Client: The target is the bacterial elongation factor SelB fourth winged-helix domain-containing protein: MQVPSPDELINTLKLDRNTARKIIQLMVKENALVKISDDMLIHRATVDKLIADVKALKSKNPKMGVGEFKDLTGVSRKFAIPLLEYLDRQRVTRRVGDERMIL

The starting minibinder is: SFEEQSKRFKDPEKRERAKILFRAIQEVPGGPEEKRELFNVAFILVESGDRRALRRFARELLEYADKMKPETREALEALYRELSQ

Predicted starting complex, target first:
Amino acid sequence: MQVPSPDELINTLKLDRNTARKIIQLMVKENALVKISDDMLIHRATVDKLIADVKALKSKNPKMGVGEFKDLTGVSRKFAIPLLEYLDRQRVTRRVGDERMIL
Amino acid sequence: SFEEQSKRFKDPEKRERAKILFRAIQEVPGGPEEKRELFNVAFILVESGDRRALRRFARELLEYADKMKPETREALEALYRELSQ
């Protein structure tokens, strides 16, 4: 059995009126999970690693396209865009046309 | 699929933690979709090794201890104690 792929470490929310919602909200409040978007959660350590890996690219080339981001992270395009938008909000990157500048 | 899903973890410690949590999740109230989300969260937390988050997750599941089989409850309580050290 293989370790999970990067996409498998991303939990997408569907419903939020019950026991799972209470527990998930607590995990976010305690900063164990990070809410990437309204319906996407990943573990804090994964976010920290993502940010560190992106910042490490700056010295080589501060311009990063979606393809380069997917190569770095191994995620599909479906998850790449929300993650890049999250990085923009965290001021790790800034969108310039079709690319991001690593800040 | 709880037993088979825990076998995805090669690390024996992670495998045992997953086994305990997945069984407990099967026995708490909720529909299949809610349990799938709890399984996914448990999987992420076990893989991460985040002891504090795992302890909290176990504590929240223990609020439903009266719905669990005795062996499930006992294993979950033991895990909670281990993570509380």
């Amino acid at each position: 059995m293989q370790v999970p792929s990067p996409d498998e470490l991303i939990n997408t929310l569907k419903l939020d009126r019950n026991t799972a919602r209470k527990i998930i909200q607590l995990m976010v409040k305690e900063n164990a999970l990070v809410k990437i978007s309204d319906d996407m959660l990943i573990h804090r350590a994964t976010v920290d690693k993502l940010i560190a890996d992106v910042k490490a690219l700056k010295s080589k080339n501060p311009k990063m396209g979606v393809g380069e981001f997917k190569d770095l992270t191994g995620v599909s395009r479906k998850f790449a865009i929300p993650l890049l938008e999250y990085l923009d909000r965290q001021r790790v990157t800034r969108r310039v046309g079709d690319e991001r500048m690593i800040l | 699929s709880f037993e088979e899903q825990s076998k995805r973890f090669k690390d024996p410690e992670k495998r045992e933690r997953a086994k305990i949590l997945f069984r407990a999740i099967q026995e708490v109230p909720g529909g299949p979709e809610e349990k799938r989300e709890l399984f996914n969260v448990a999987f992420i937390l076990v893989e991460s090794g985040d002891r504090r988050a795992l302890r909290r997750f176990a504590r929240e599941l223990l609020e439903y201890a009266d719905k669990m089989k005795p062996e499930t409850r006992e294993a979950l309580e033991a895990l909670y104690r281990e993570l509380s050290q």

Consultant: All structures and binding effects here are model predictions, and none is an experimental finding.

Client: In the first trial, is binding better after D50M/F57H, or not?

Consultant: Not. It's predicted to be worse. In the starting binder, loop residue D50 hydrogen-bonds to the target's H43, and F57 in helix 4 rests against the target's I23. Methionine is poorly suited to that bond, and histidine is more polar than phenylalanine, so either could be responsible. The variant cannot be placed reliably, and the starting design remains the parent sequence.

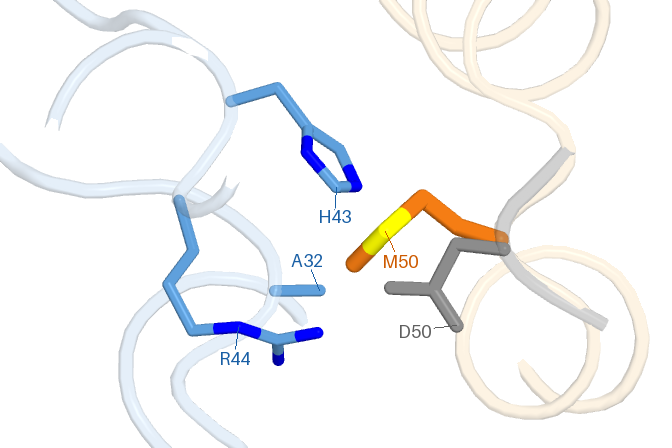
D50M on the earlier pose near target A32, H43 and R44, with the old side chain gray, the new one orange and target residues blue. Throughout, dashed lines are the polar contacts of just the one model drawn; a bond that most other predictions lack is treated as absent in the text.

Client: Is N40S/F43W/A53L harmful or helpful?

Consultant: Harmful, the prediction suggests, so it is dropped. The binder's N40 and F43, in helix 3, have no lasting contact with the target, while A53 in helix 4 grazes the target's M27 and A32. Leucine may be too big for that gap, but the model finds no dependable binding arrangement to inspect.

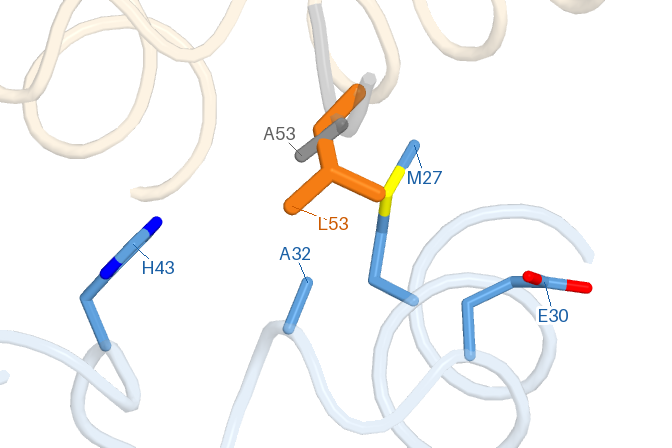
A53L near target M27, E30, A32 and H43.

Client: If the L38M/E63A/Y64T variant were made, would it lose grip on the target?

Consultant: No, its predicted grip stays about the same, and the parent sequence stands. The binder shifts, with M38 in helix 3 keeping the target's A20 but losing I23. In helix 4, T64 still meets the target's T19 without tyrosine's hydrogen bond, which hints that the bond is dispensable. Binder position 63 engages nothing before or after.

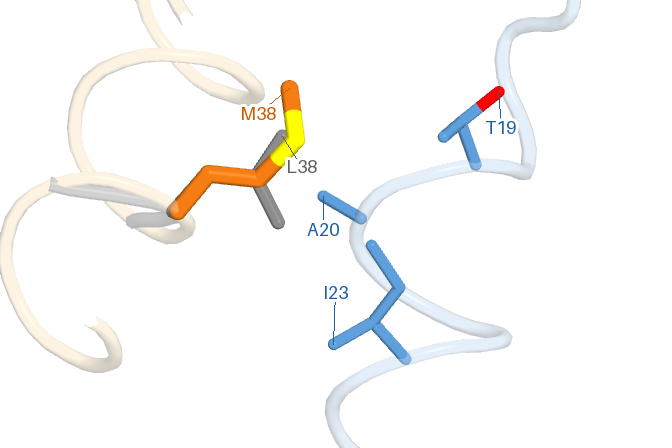
L38M in the new pose, with target T19, A20 and I23.

Client: What consequence does R56I/Y64F have for binding?

Consultant: Predicted binding becomes stronger, and this becomes the parent sequence. In the binder's helix 4, I56 gives up arginine's salt bridge to the target's E30 but still lies against L26, M27 and E30. F64 keeps contact with the target's T19, minus the hydrogen bond, and the binder's L45 gains the target's L33. Nonpolar side chains may suit these surfaces better, since polar groups are costly to strip of water, though neither change is tested alone.

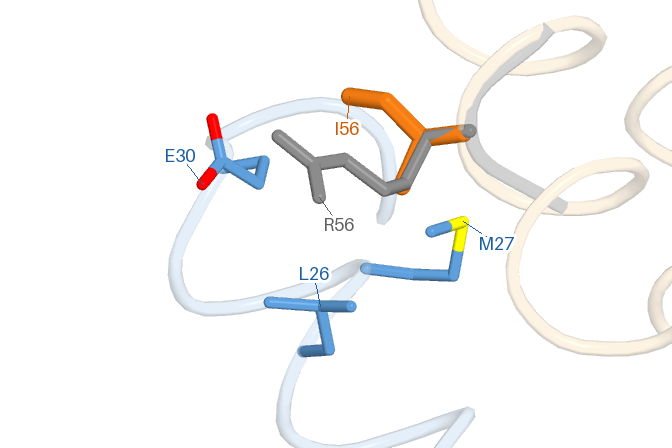
R56I in the new pose, with target L26, M27 and E30.

Client: Is binding better after Q5L/E60Q/E63K, or not?

Consultant: Better, yes, by prediction, and all three enter the parent sequence. Only binder position 60, in helix 4, touches the target, meeting I23 and L26 both before and after. A neutral glutamine plausibly sits more comfortably than glutamate beside those hydrophobic residues. The binder's L45 also gains the target's M27, but the credit belongs to the set.

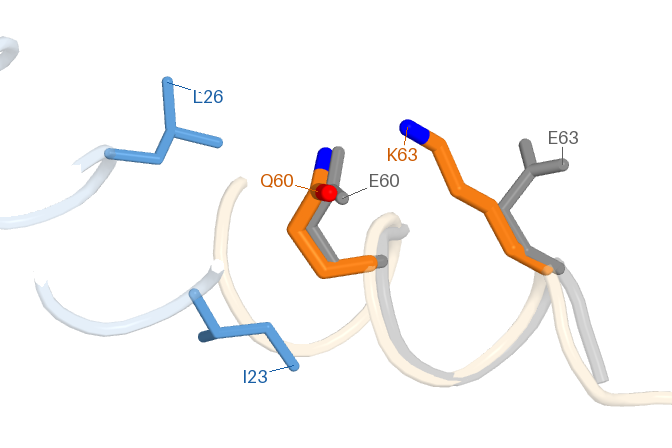
E60Q and E63K, with target I23 and L26.

Client: Is F2E/Q26R harmful or helpful?

Consultant: Neither, apparently: predicted binding is about the same, and neither is retained. These positions, in the binder's helices 1 and 2, stay clear of the target with old or new side chains.

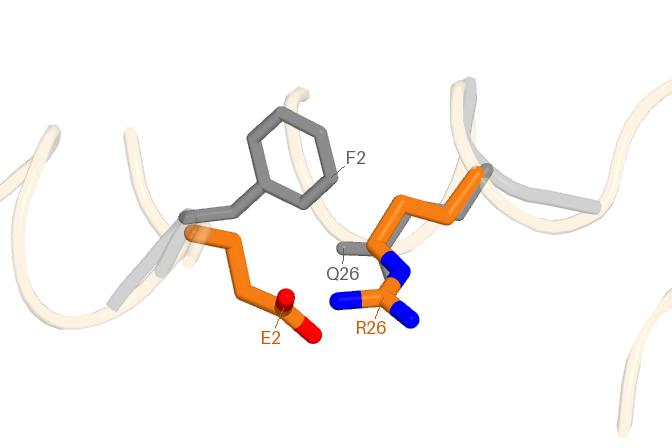
F2E and Q26R, with no target residue close enough to draw.

Client: Would an E37L/L38W/I56F variant lose grip?

Consultant: Yes, its predicted grip loosens greatly, and it is discarded. In the parent sequence, E37 skims the target's A20 and I24, L38 meets A20 and I23, and I56 covers L26, M27 and E30. Large rings at binder positions 38 and 56 could crowd that helical face, but that is an inference, as the modelled complex is too uncertain to read.

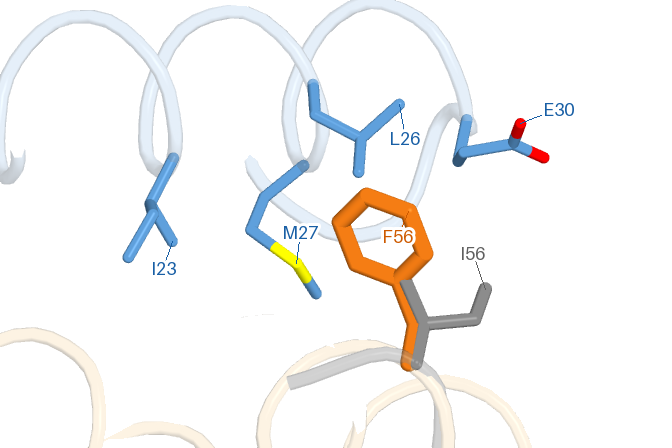
I56F on the earlier pose, with target I23, L26, M27 and E30.

Client: What does P29L/S48Y/F57H do to binding?

Consultant: Binding is predicted to become much weaker, with no trustworthy placement, so the parent sequence stays. The binder's loop residue P29 only brushes the target's T19, S48 in helix 3 sits against H43, and F57 contacts I23 and M27. Tyrosine may not fit where serine does, and histidine again makes a hydrophobic contact more polar. Neither is isolated.

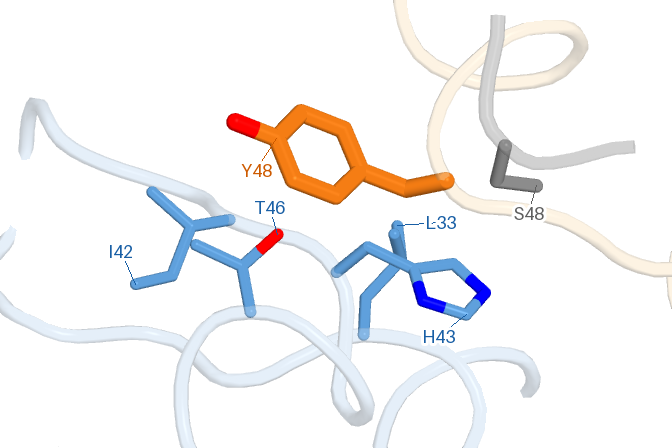
S48Y on the earlier pose, with target L33, I42, H43 and T46.

Client: Is binding better after I56L/K69S/E82A, or not?

Consultant: Not better; it is essentially unchanged in the prediction, and nothing carries forward. The binder's L56 holds the target's M27 and E30 while letting go of L26, so a similarly sized aliphatic residue seems acceptable. Binder positions 69, in a loop, and 82, in helix 5, remain out of contact.

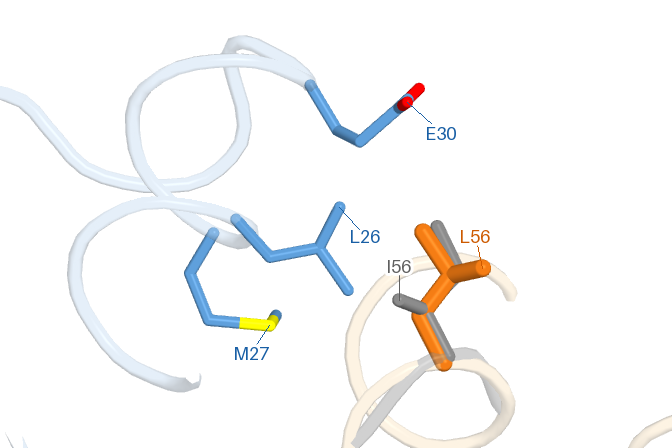
I56L with target L26, M27 and E30.

Client: Is V41I/F64Y/R81K harmful or helpful?

Consultant: Harmful, according to the model, so it is set aside. In the binder's helix 3, I41 adds the target's N11 and L41 to valine's I24 and L33, and Y64 regains its hydrogen bond to the target's T19. Binder position 81 touches nothing. However, the binder's I44 loses the target's L41, and F57 loses M27. The extra bulk may disturb neighbouring contacts, offsetting the new ones.

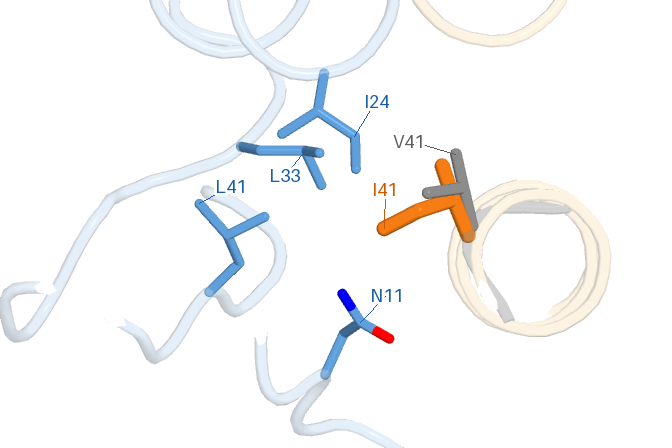
V41I in the new pose, with target N11, I24, L33 and L41.

Client: Would E4A/V28I/F64Y cost the binder its grip?

Consultant: Yes, its grip is expected to loosen, and the parent sequence is kept. Binder positions 4, in helix 1, and 28, in a loop, make no persistent contact either way. Y64 touches the target's T19 as phenylalanine does, this time without a hydrogen bond. Suspicion falls on the added hydroxyl, though the contacts don't establish a cause.

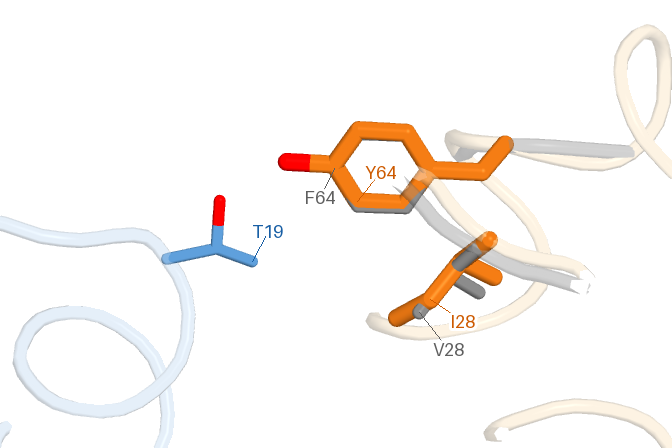
F64Y and V28I in the new pose, with target T19.

Client: What consequence does V41A/R52M/I56V have?

Consultant: Computed binding becomes weaker, so these are left behind. The binder's A41 only grazes the target's I24 and L33, where valine sits firmly. In helix 4, M52 loses arginine's salt bridge and backbone hydrogen bond to the target's E30, and the shorter V56 no longer reaches E30 either. The binder's I44 gains the target's L33, evidently too little to compensate.

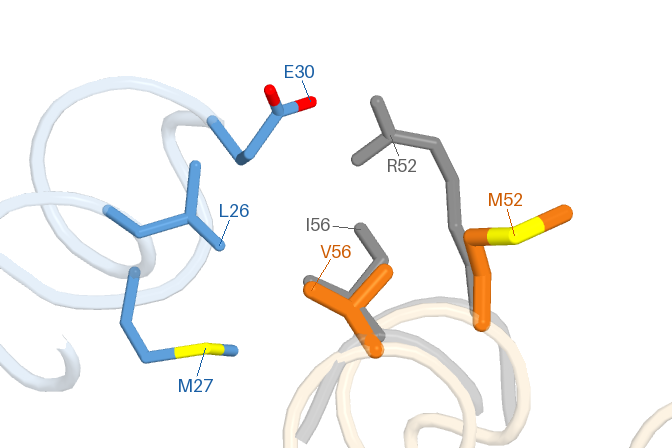
I56V and R52M, with target L26, M27 and E30.

Client: Is binding better after V41A/L45W/F57M, or not?

Consultant: Not. It's predicted to be far worse, and is rejected. The binder's V41, L45 and F57 together cover the target's hydrophobic I23, I24, M27 and L33. Shrinking one, enlarging another and removing the third's ring probably spoils the fit even though all stay nonpolar. No credible bound structure emerges to confirm that.

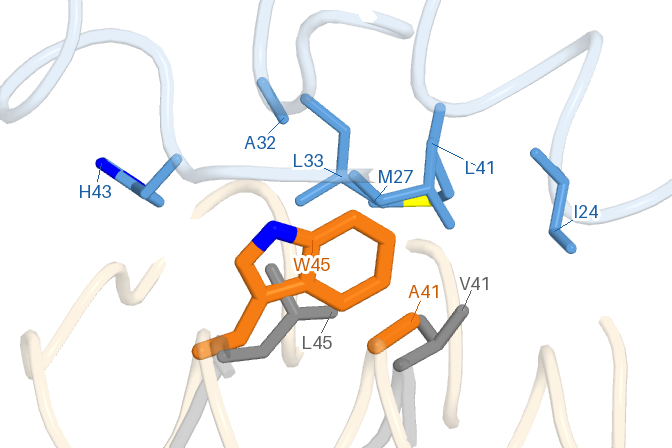
L45W and V41A on the earlier pose, with target I24, M27, A32, L33, L41 and H43.

Client: Is N40I/I56S harmful or helpful?

Consultant: Very harmful, the model indicates, and the parent sequence stands. The binder's I40 loses only a faint touch on the target's L41. S56 hydrogen-bonds to the target's E30 but abandons L26 and M27, while the binder's R52 loses its bonds to E30 and L45 loses M27. A small polar residue seems a poor substitute for hydrophobic cover here.

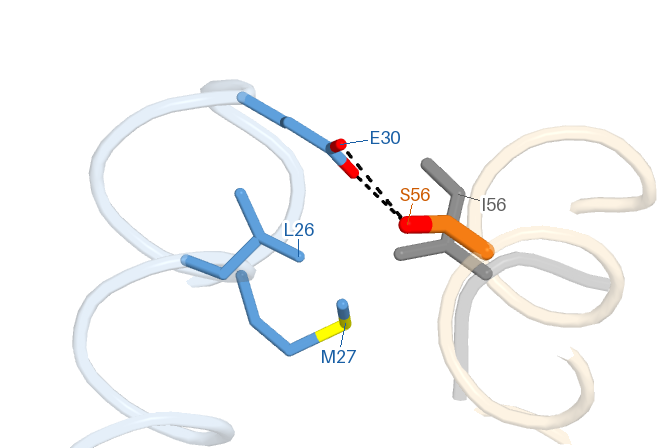
I56S with target L26, M27 and E30.

Client: If F2E/L5R/K69S were made, would the binder lose grip?

Consultant: No, its predicted grip tightens greatly, making this the parent sequence. None of these positions, in the binder's helix 1 and a loop, contacts the target. Yet the binder's P29 now meets the target's K14 and forms a backbone-to-backbone hydrogen bond with L15, and E34 gains L15 too, while L38 releases A20. Swapping hydrophobic residues for charged ones may alter how the binder settles, but the contacts don't show how. F2E and K69S each appeared in neutral trials, which points to L5R or the combination without proving either.

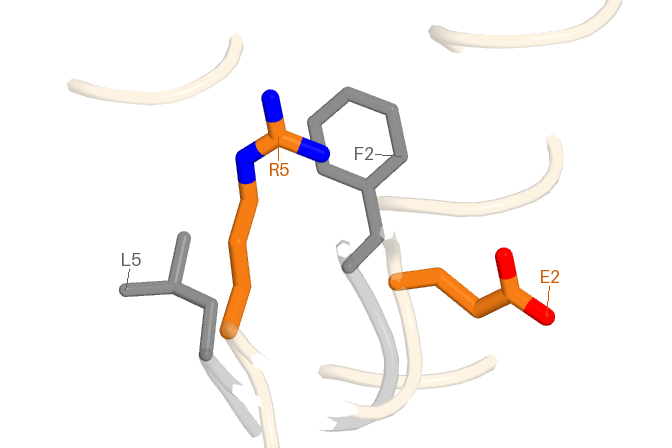
F2E and L5R, with no target residue close enough to draw.

Client: What consequence does V28A/E34F/K35E have for binding?

Consultant: Predicted binding becomes much weaker, and the variant is dropped. The binder adopts a different pose. In helix 3, E34 lies along the target's L15, D16, R17 and A20, whereas F34 engages none of them. Binder positions 28 and 35 lose their light touch on the target's L15, and E35 ends up beside the target's E30, where like charges probably repel.

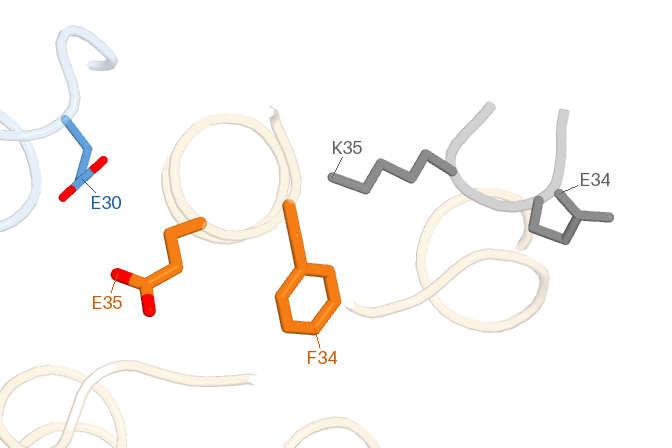
E34F and K35E in the new pose, with target E30.

Client: Is binding better after E33Y/F64Y, or not?

Consultant: Not. It's far worse in the prediction, so the parent sequence stays. Binder position 33, in helix 3, is out of contact throughout. F64 meets the target's K14, L15 and T19, but Y64 keeps only T19. The binder's P29 and E34 also lose their hold on K14 and L15, as L38 returns to A20. Every return to tyrosine has accompanied a decline, suggesting its hydroxyl is unwelcome, though it never comes alone.

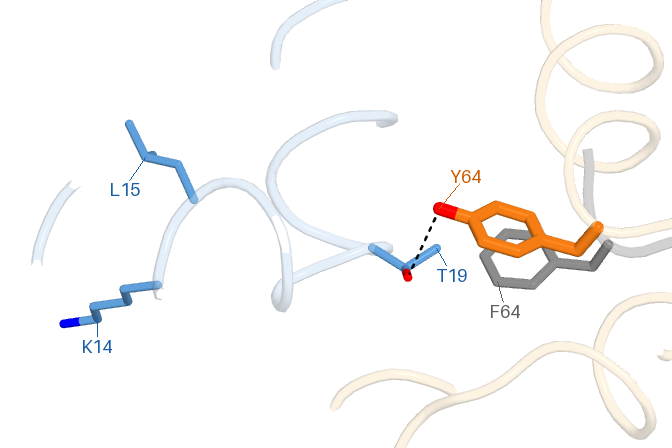
F64Y with target K14, L15 and T19.

Client: Is P29V/L38M/I56N harmful or helpful?

Consultant: Strongly harmful, by prediction, and it is not kept. The binder's V29 touches the target's L15 but loses K14 and the backbone bond, which passes to V28. M38 trades the target's L15 for A20. Like serine, N56 hydrogen-bonds to the target's E30 and leaves L26 and M27. New bonds from the binder's E34 to R17 and K67 to L13 apparently cannot offset the lost nonpolar contact.

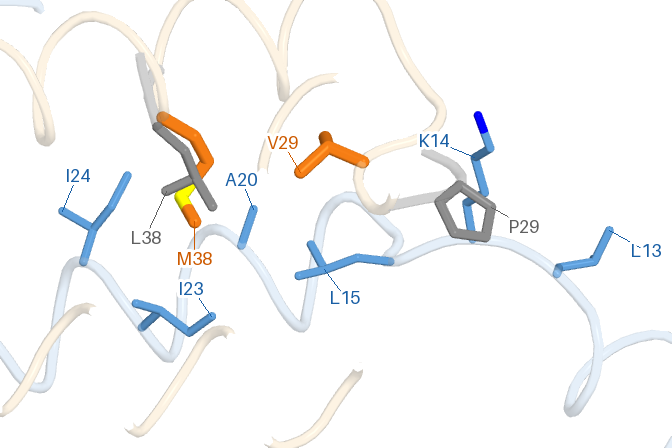
L38M and P29V, with target L13, K14, L15, A20, I23 and I24.

Client: Would a V28M/K35L/E37I variant lose grip?

Consultant: Yes, its modelled grip loosens greatly, and it is discarded. The binder's I37 adds the target's A20 to I24, but M28 and L35 give up their slight contact with the target's L15. The binder's P29 and E34 also come away from K14 and L15. Losing that target loop likely outweighs the added hydrophobic contact.

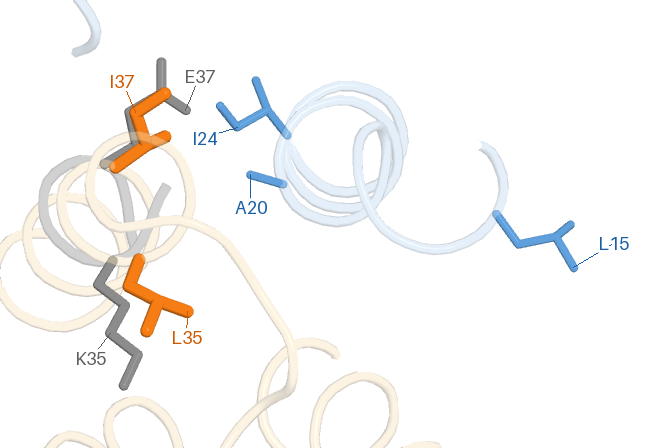
E37I and K35L, with target L15, A20 and I24.

Client: Which design comes out best overall?

Consultant: The one from the F2E/L5R/K69S trial, with a confidently modelled interface and far better predicted binding than the start. Relative to the start it carries F2E/Q5R/R56I/E60Q/E63K/Y64F/K69S: SEEERSKRFKDPEKRERAKILFRAIQEVPGGPEEKRELFNVAFILVESGDRRALRIFARQLLKFADKMSPETREALEALYRELSQ

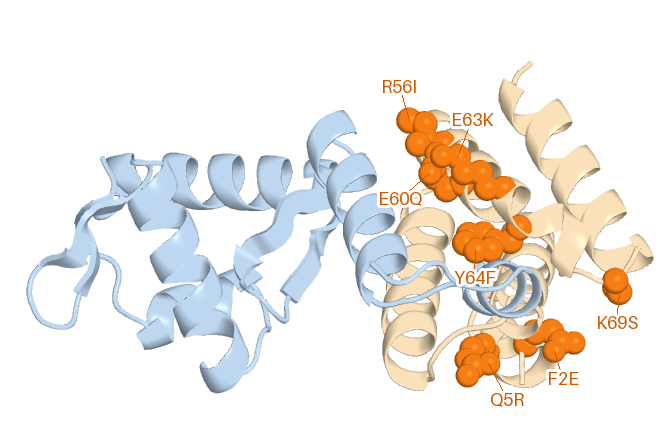
The final complex, target pale blue and binder pale orange, with side chains that differ from the start as orange spheres.

Client: What does this target want from a binder?

Consultant: The predictions favor closely fitted nonpolar cover of the target's I23, L26, M27 and L33, supplied by the binder's L38, V41, I44, L45, F57 and a medium aliphatic residue, isoleucine or leucine, at 56. Neutral Q60 sits alongside. At the edges, they favor keeping the binder's R52 paired with the target's E30, and small S48 and hydrogen-bonding D50 at the target's H43. The best design also holds the target's loop around K14 and L15 through P29, E34 and F64.

They disfavor tryptophan at binder positions 38 or 45, alanine at 41, histidine at 57, serine or asparagine at 56, tyrosine at 64, and changes that release that loop. These lessons come from combined changes, so each is tentative, but an added hydrogen bond repeatedly fails to make up for lost nonpolar contact.